Nanobody mutants against a Tindallia anti-sigma factor antagonist

The target was an anti-sigma factor antagonist from Tindallia, possibly a single domain of the full protein. Its site was a mostly helical surface with an adjoining loop, mixing hydrophobic, polar and charged side chains. The binder was a 120-residue nanobody. All structures and binding outcomes here were computed from models, not measured.

Target sequence: MNYEIQNGVLTFKFQYNPTASNINEFLKYMYQIIDTKEIYDEVVMDFSEVQYVDSTGITFLIGIYRYLSKMKKSFRIINARKEIVDLFEIVNMTNLFQVNY

Starting nanobody: QVQLQESGGGLVQAGGSLRLSCAASGSIYFLILMGWYRQAPGKQRELVAHSTRRGRIKYADSVKGRFTISRDNAKNTVYLQMNSLKPEDTAVYYCNALDFGRSGALEDYWGQGTQVTVSS

Structure prediction before any mutation:
Amino acid sequence: MNYEIQNGVLTFKFQYNPTASNINEFLKYMYQIIDTKEIYDEVVMDFSEVQYVDSTGITFLIGIYRYLSKMKKSFRIINARKEIVDLFEIVNMTNLFQVNY
Amino acid sequence: QVQLQESGGGLVQAGGSLRLSCAASGSIYFLILMGWYRQAPGKQRELVAHSTRRGRIKYADSVKGRFTISRDNAKNTVYLQMNSLKPEDTAVYYCNALDFGRSGALEDYWGQGTQVTVSS
């Protein structure tokens, strides 16, 4: 997973599927970056290389959204496959944060 | 489940000091945020101070310079040193903790609250 900060936007590019098998490594990496960097007001998750998200991955992403909201930062997902966008719509998460193609 | 155990509340005269403690126990995985809120009668619960695991701290403007939050990550404990207390600090003080559980879910926990009463 790589990150960049540009124009107040912290972008994480996922190189692995967010699943139960790797969510703890994502948590440790992302939390360190989110808590250390201060010059951003939005977090973007780039899903261009993500093909699958399991229920643990969804729960984690909701958790990140809730944490960022408490810190007054916005959250969205970009470059998601149709199957992933549909999954977030089915679980009714698109009313919490944007999930875009 | 995570339990929060608060201590240190009580009655004190204006200008005095109190130190609150809150220890987290139970099925703790990754405490990312610990802090203190307070609620006076007829008012909404408001943030007093919080500390992230890496020590980023925020205070309410009304307590800056008088209150100090500190955190012992090894003991999963947060402290609030309250100096120069004023009658307007009278409230129930609640410990709050956010833990990312082993399932990846963000869990929000609250203590029972401890009364702080500051007499004039």
């Amino acid at each position: 997973m790589n990150y960049e900060i540009q124009n107040g936007v912290l972008t994480f590019k996922f190189q692995y599927n967010p699943t139960a098998s790797n969510i703890n490594e994502f948590l440790k990496y992302m939390y360190q970056i989110i808590d250390t960097k201060e010059i951003y007001d939005e977090v973007v998750m780039d899903f261009s290389e993500v093909q699958y998200v399991d229920s643990t991955g969804i729960t984690f992403l909701i958790g990140i959204y809730r944490y960022l909201s408490k810190m007054k930062k916005s959250f969205r997902i970009i470059n998601a496959r149709k199957e992933i966008v549909d999954l977030f719509e089915i679980v009714n998460m698109t009313n919490l944060f944007q999930v875009n193609y | 489940q995570v339990q929060l155990q608060e201590s240190g509340g009580g009655l004190v005269q204006a200008g005095g000091s109190l130190r609150l403690s809150c220890a987290a126990s139970g099925s703790i995985y990754f405490l990312i945020l610990m802090g203190w809120y307070r609620q006076a009668p007829g008012k909404q619960r408001e943030l007093v101070a919080h500390s992230t695991r890496r020590g980023r701290i925020k205070y309410a403007d009304s307590v800056k310079g008088r209150f100090t939050i500190s955190r012992d990550n090894a003991k999963n404990t947060v402290y609030l040193q309250m100096n120069s207390l004023k009658p307007e600090d009278t409230a129930v003080y609640y410990c709050n903790a956010l833990d990312f559980g082993r399932s990846g879910a963000l869990e929000d926990y609250w203590g029972q609250g401890t009364q702080v009463t500051v007499s004039s």

Residues were numbered sequentially along each chain, not by an antibody scheme. At the start, the nanobody's CDR1 lay against target Asn24, Leu27, Tyr31, Tyr67 and Lys70. CDR2 reached the stretch from Tyr31 to Glu38 as well as Met71, while CDR3 met Leu27 and the helix running from Gly63 to Lys70. Each mutant was made from the running best, initially the starting nanobody, and compared with it.

The H50V/F100M/L106Q mutant was predicted to bind the target far worse. In CDR2, His50 had rested against target Met71. In CDR3, Phe100 had covered target Leu27, Gly63 and Ile64, and Leu106 had lain along Gly63, Arg66 and Tyr67. The mutant could not be placed reliably on the target. Losing an aromatic ring and making a hydrophobic contact polar may both have hurt, but the mutations could not be judged separately.

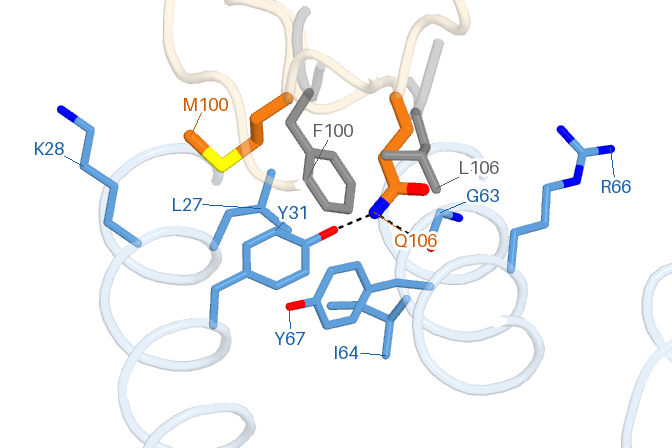
L106Q and F100M near target Leu27, Gly63, Arg66 and Tyr67, with old side chains in gray, new ones in orange and target residues in blue. Only one of the repeated predictions is pictured each time, with dashes for its possible hydrogen bonds; the description keeps to bonds found in a majority of the models.

With L98K, predicted affinity fell steeply. Leu98 in CDR3 had leaned on target Lys70, and the lysine version gave no dependable binding pose. A second positive charge beside Lys70 probably brought repulsion where leucine had offered a neutral surface.

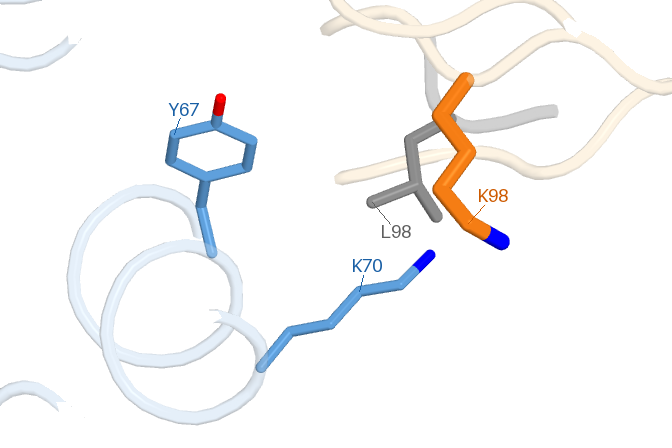
L98K beside target Tyr67 and Lys70.

For R53I, the prediction was a neutral change, and the running best stayed. Arg53 in CDR2 had touched target Tyr31 and hydrogen-bonded to it through its backbone, whereas Ile53 only grazed Asp35. Hydrogen bonds from binder Tyr29 to target Asn24 and from the Leu106 backbone to target Arg66 also disappeared. The contacts did not explain why these losses cost so little.

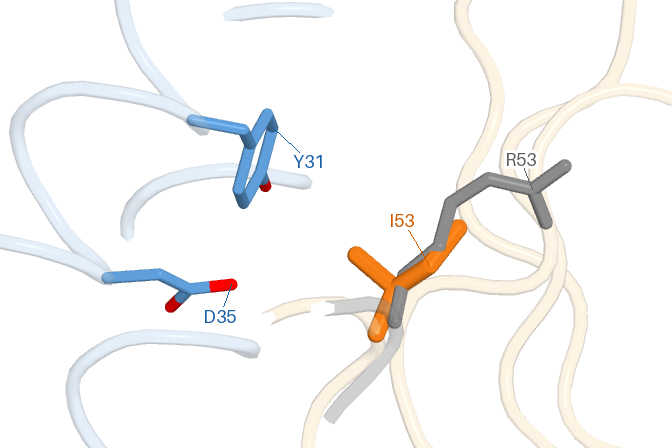
R53I with target Tyr31 and Asp35.

The Y29N mutant was predicted to bind better and became the running best. Tyr29 in CDR1 had both pressed against target Asn24 and hydrogen-bonded to it, and the smaller asparagine kept just the hydrogen bond. Elsewhere, framework Tyr37 gained a hydrogen bond to target Lys70, and Phe100 reached target Phe60. Binder Arg56 lost its contact and salt bridge with target Glu38, along with its bond to the Asp35 backbone. A compact polar residue may have let the nanobody settle more favorably overall.

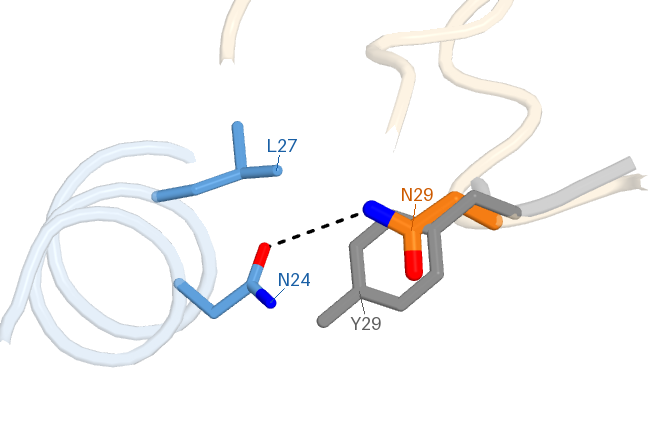
Y29N near target Asn24 and Leu27.

When N29T/F30W/R56K was made, modeled affinity dropped sharply. Asn29 had bonded to target Asn24, its neighbor Phe30 had sat on target Leu27 and Tyr31, and Arg56 in CDR2 had bonded to the target's Thr36 backbone. No trustworthy pose emerged. Tryptophan may have been too large, or threonine too short to reach Asn24, though neither was tested alone.

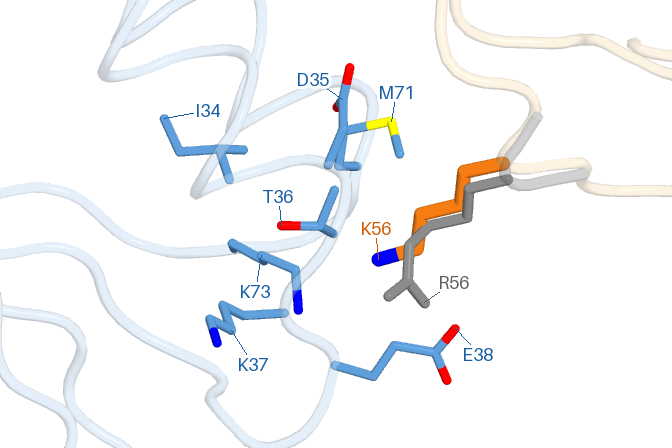
R56K near target Asp35, Thr36, Lys37 and Glu38.

L106I came out as a major predicted setback. Leu106 had fitted against target Gly63, Arg66 and Tyr67, and with isoleucine the complex could not be modeled with confidence. The two side chains match in size and are both hydrophobic, so shape was the likely cause. Isoleucine branches closer to the backbone, which may suit this helix surface poorly.

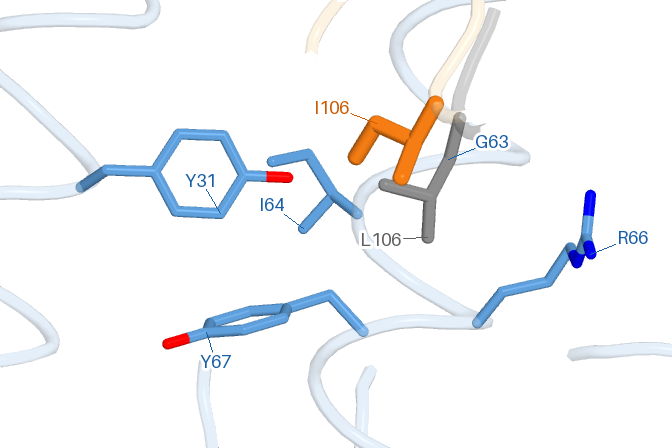
L106I facing target Gly63, Ile64, Arg66 and Tyr67.

The R102S mutant was expected to bind worse. Neither arginine nor serine at this CDR3 position held a lasting contact with the target. Binder Arg56 lost its hydrogen bond to the target's Thr36 backbone, so the effect may have been indirect. Nothing at position 102 itself accounted for it.

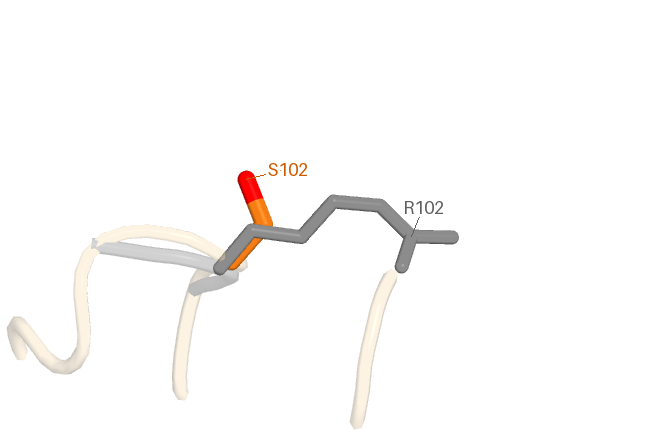
R102S, with no target residue close enough to be drawn.

With A105L, computed affinity declined. Ala105 in CDR3 had only brushed target Thr59, and leucine made fuller contact with it. Binder Phe30 also reached target Lys28, but Arg56 again lost its bond to the Thr36 backbone. The added bulk may have nudged the nanobody at the expense of that bond.

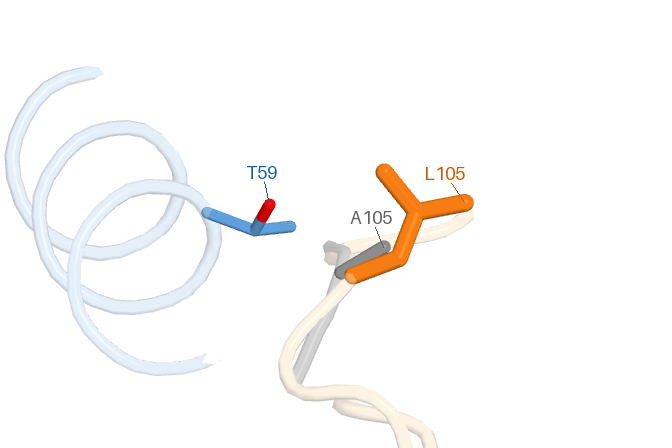
A105L next to target Thr59.

For N29L/R54F/L106I, the prediction was a large setback, with no reliable pose. Leucine removed the side-chain group through which Asn29 had bonded to target Asn24. Phenylalanine replaced Arg54 of CDR2, which in the running best lay against target Tyr31 and Asp35, bonded to both through its backbone, and also bonded to the Gln32 backbone. L106I had already been very damaging alone, so this mutant said little about the other mutations.

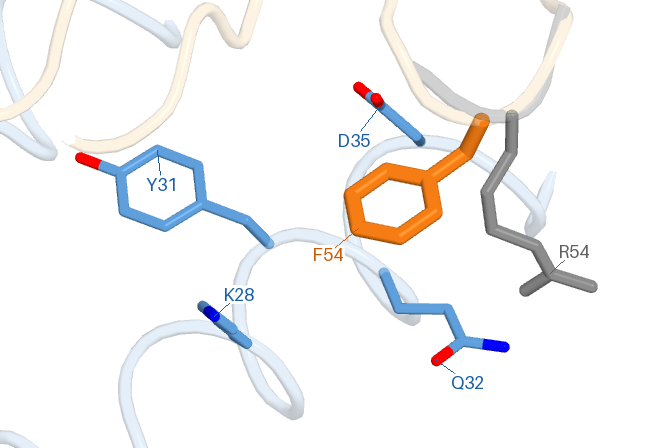
R54F among target Lys28, Tyr31, Gln32 and Asp35.

The T52I/F100V/G104S mutant was predicted to bind much worse, and its placement on the target was uncertain. Thr52 in CDR2 had hydrogen-bonded to target Asp35, which an isoleucine side chain cannot do. Phe100 had spanned target Leu27, Phe60, Gly63 and Ile64, probably too broad a patch for valine. Gly104 in CDR3 had skimmed target Ile23, Thr59 and Phe60, perhaps leaving little room for serine. Any of these changes could have been responsible.

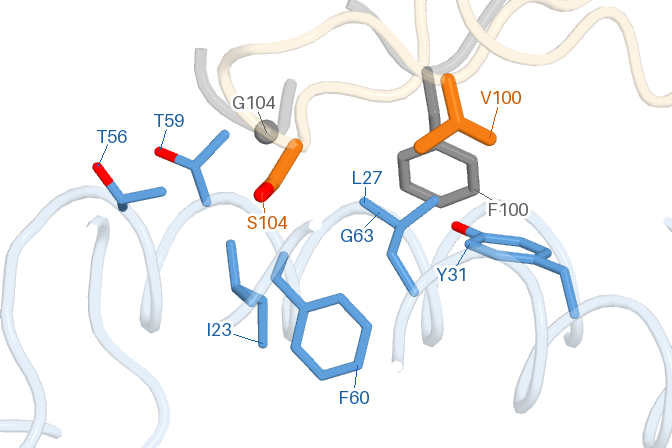
F100V and G104S near target Ile23, Leu27, Thr59, Phe60 and Gly63.

When F30R/I32V/G101S was made, predicted affinity plunged and no convincing pose remained. Arginine put a charge where Phe30 had met target Leu27 and Tyr31. Valine shortened CDR1's Ile32, which had nestled against target Tyr31 and Tyr67 and bonded to Tyr31 through its backbone. Gly101 in CDR3 had made no persistent contact, though serine could have restricted the loop. Poorer hydrophobic contact in CDR1 was a plausible but untested cause.

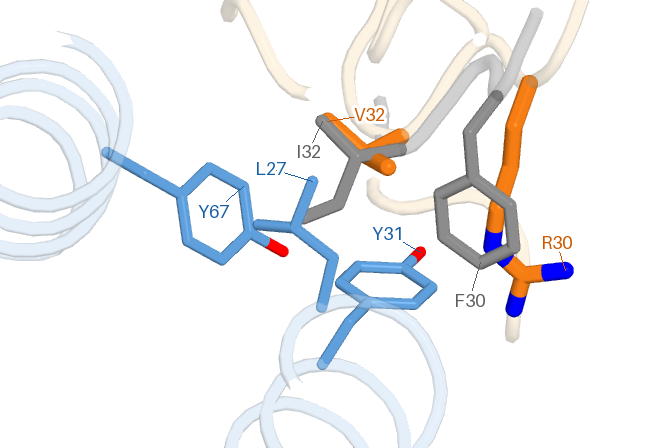
I32V and F30R with target Leu27, Tyr31 and Tyr67.

F30L/R54S/R56K was a predicted improvement and became the running best. Leu30 kept the contacts of Phe30 with target Leu27 and Tyr31 and added Lys28. Ser54 gave up the arginine's links to target Tyr31 and Gln32 and concentrated on Asp35, with hydrogen bonds involving both backbone and side chain. Lys56 bonded to the target backbone at Asp35 and Lys37, in place of Thr36. Binder Thr52 lost its close packing with Asp35, and Phe100 drew away from target Phe60. A small hydroxyl residue suits an aspartate, and an amine suits backbone carbonyls, but the credit belonged to the set as a whole.

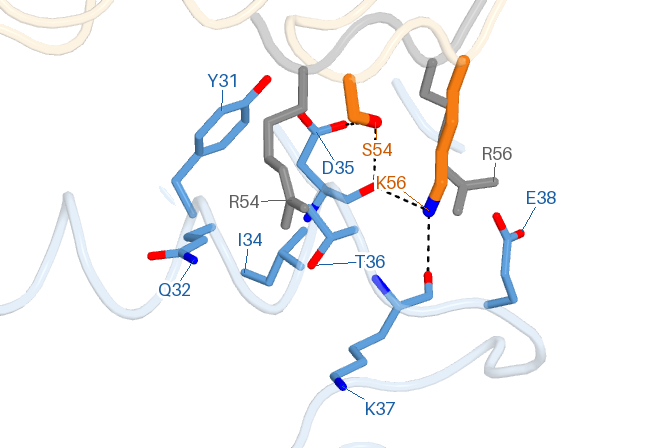
R54S and R56K along target Tyr31, Asp35, Thr36 and Lys37.

The N29W/F100D/R102S mutant was expected to bind far worse and yielded no credible pose. In the new running best, Asn29 had bonded to target Asn24 and Lys28, while Arg102 had come to rest on Asn24, near the like charge of Lys28. Tryptophan brought much more bulk to this polar spot, and aspartate put a charge where Phe100 had covered target Leu27, Gly63 and Ile64. Burying that charge seemed especially unfavorable, although it was not tested separately.

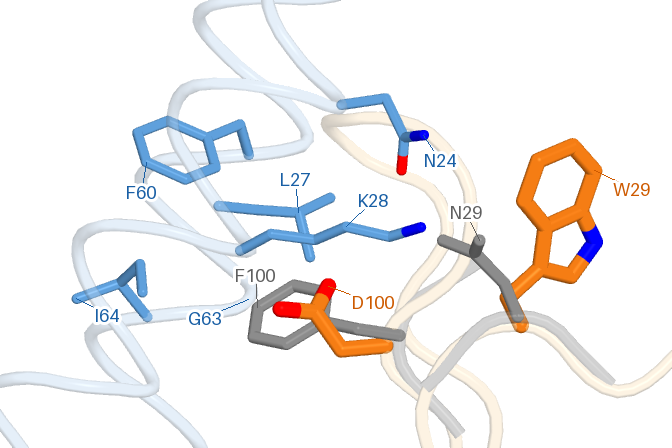
F100D and N29W, with the mutant laid onto the earlier design's pose, near target Asn24, Leu27, Lys28, Gly63 and Ile64.

With L33D, modeled affinity was roughly preserved, and the mutation was not kept. Leu33 in CDR1 had touched target Lys70, whereas Asp33 lay against Tyr67 and hydrogen-bonded to it. Binder Leu98 also gained contact with Tyr67, but the Ile32 backbone lost its bond to target Tyr31. The gains and losses appeared to cancel.

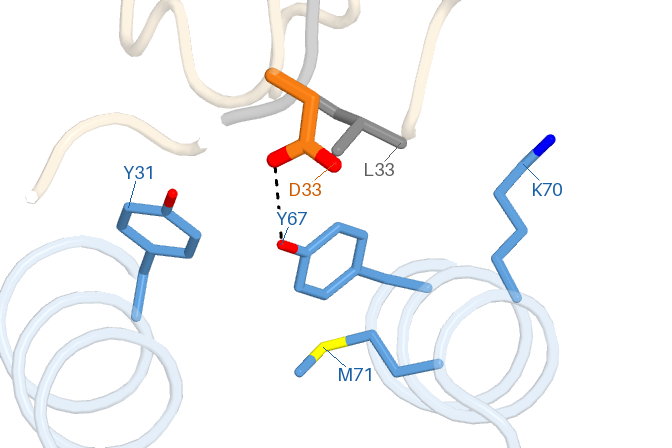
L33D with target Tyr31, Tyr67, Lys70 and Met71.

For S54N, the prediction was a severe setback. The hydrogen bonds between Ser54 and target Asp35 vanished, and asparagine merely rested against Asp35 and Thr36. Binder Thr52 regained its packing with Asp35, evidently without making up the loss. Polarity alone seemed insufficient here: arginine and serine had both supported hydrogen bonding to Asp35, and asparagine did not.

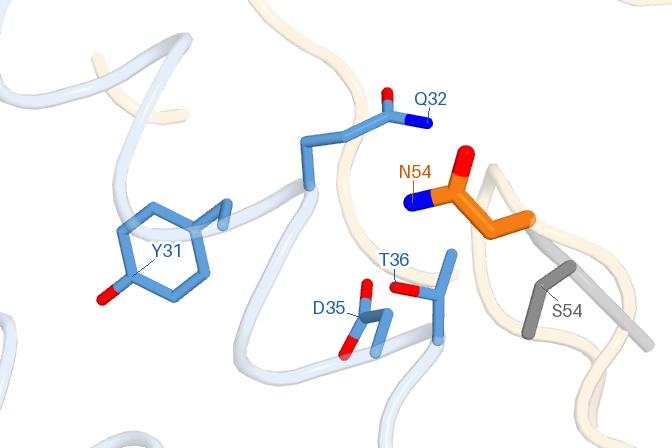
S54N beside target Asp35 and Thr36.

The I32Y mutant was predicted to bind far worse. Ile32 had fitted against target Tyr31 and Tyr67, with its backbone bonded to Tyr31, and the tyrosine version could not be positioned with any certainty. Another aromatic ring was probably too large for the space beside the target's tyrosines.

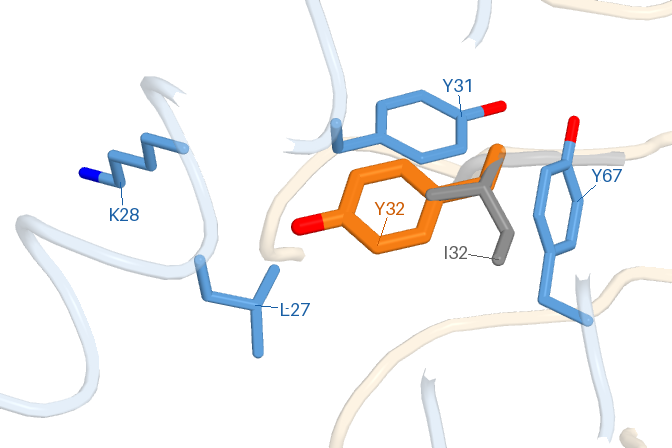
I32Y near target Leu27, Tyr31 and Tyr67.

When R102S was made on the current running best, predicted affinity rose, and the mutation was carried forward. Arg102 had been lying on target Asn24, close to the positive Lys28, while serine made no sustained contact. Binder Lys56 added a bond to the target's Ile34 backbone, and Phe100 recovered its contact with target Phe60. Relief of charge repulsion was a likely explanation. It would also fit the earlier unfavorable result for R102S, when the arginine had no steady target contact and thus little repulsion to relieve.

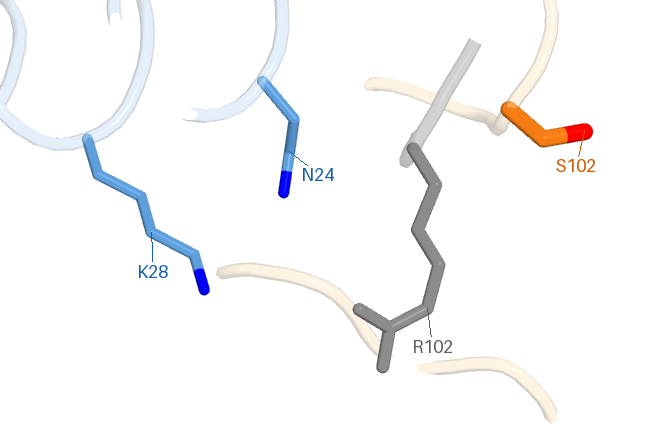
R102S near target Asn24 and Lys28.

L106Y amounted to a large predicted setback. Tyrosine met the same target residues as leucine, namely Gly63, Arg66 and Tyr67. However, binder Leu30 lost target Leu27, and Phe100 traded target Phe60 for Tyr67. The larger ring may have pushed neighboring contacts out of place. Together with the isoleucine result, this suggested a need for leucine's particular shape.

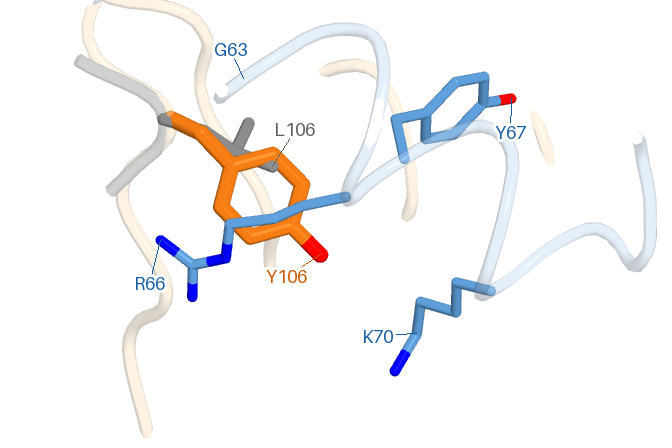
L106Y against target Gly63, Arg66, Tyr67 and Lys70.

The best design overall carried Y29N/F30L/R54S/R56K/R102S. It was predicted to bind far better than the starting nanobody, and its interface was modeled with confidence.

Final nanobody: QVQLQESGGGLVQAGGSLRLSCAASGSINLLILMGWYRQAPGKQRELVAHSTRSGKIKYADSVKGRFTISRDNAKNTVYLQMNSLKPEDTAVYYCNALDFGSSGALEDYWGQGTQVTVSS

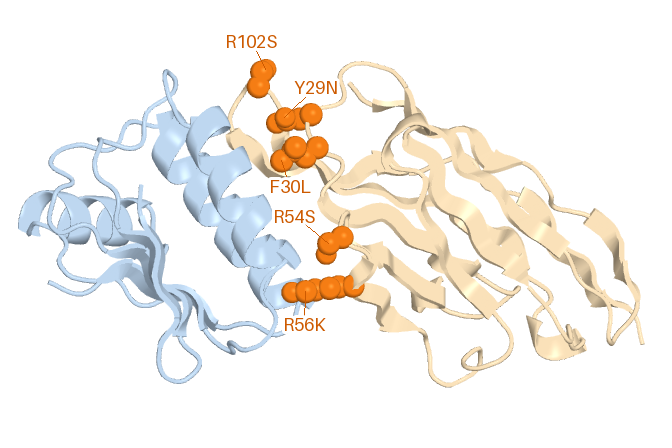
The whole final complex, with the target in pale blue, the binder in pale orange and side chains that differ from the start as orange spheres.

The predictions favored a center of closely fitting hydrophobic side chains. Binder Leu30 and Ile32 covered the area around target Leu27, Tyr31 and Tyr67, and Leu106 followed Gly63, Arg66 and Tyr67. Phe100 spanned target Leu27, Phe60, Gly63 and Ile64, although it was only ever replaced alongside other mutations. Around this center, the models favored well-placed hydrogen bonds: binder Asn29 to target Asn24, Thr52 and Ser54 to Asp35, Lys56 to the backbone at Ile34, Asp35 and Lys37, and Tyr37 to Lys70. Binder positions 33 and 53 each tolerated a very different side chain.

The predictions argued against tyrosine at binder position 32 or 106, isoleucine at 106, asparagine at 54 and leucine at 105. They also disfavored positive charge close to the target's lysines, at position 98 beside Lys70 and at position 102 when it lay near Lys28.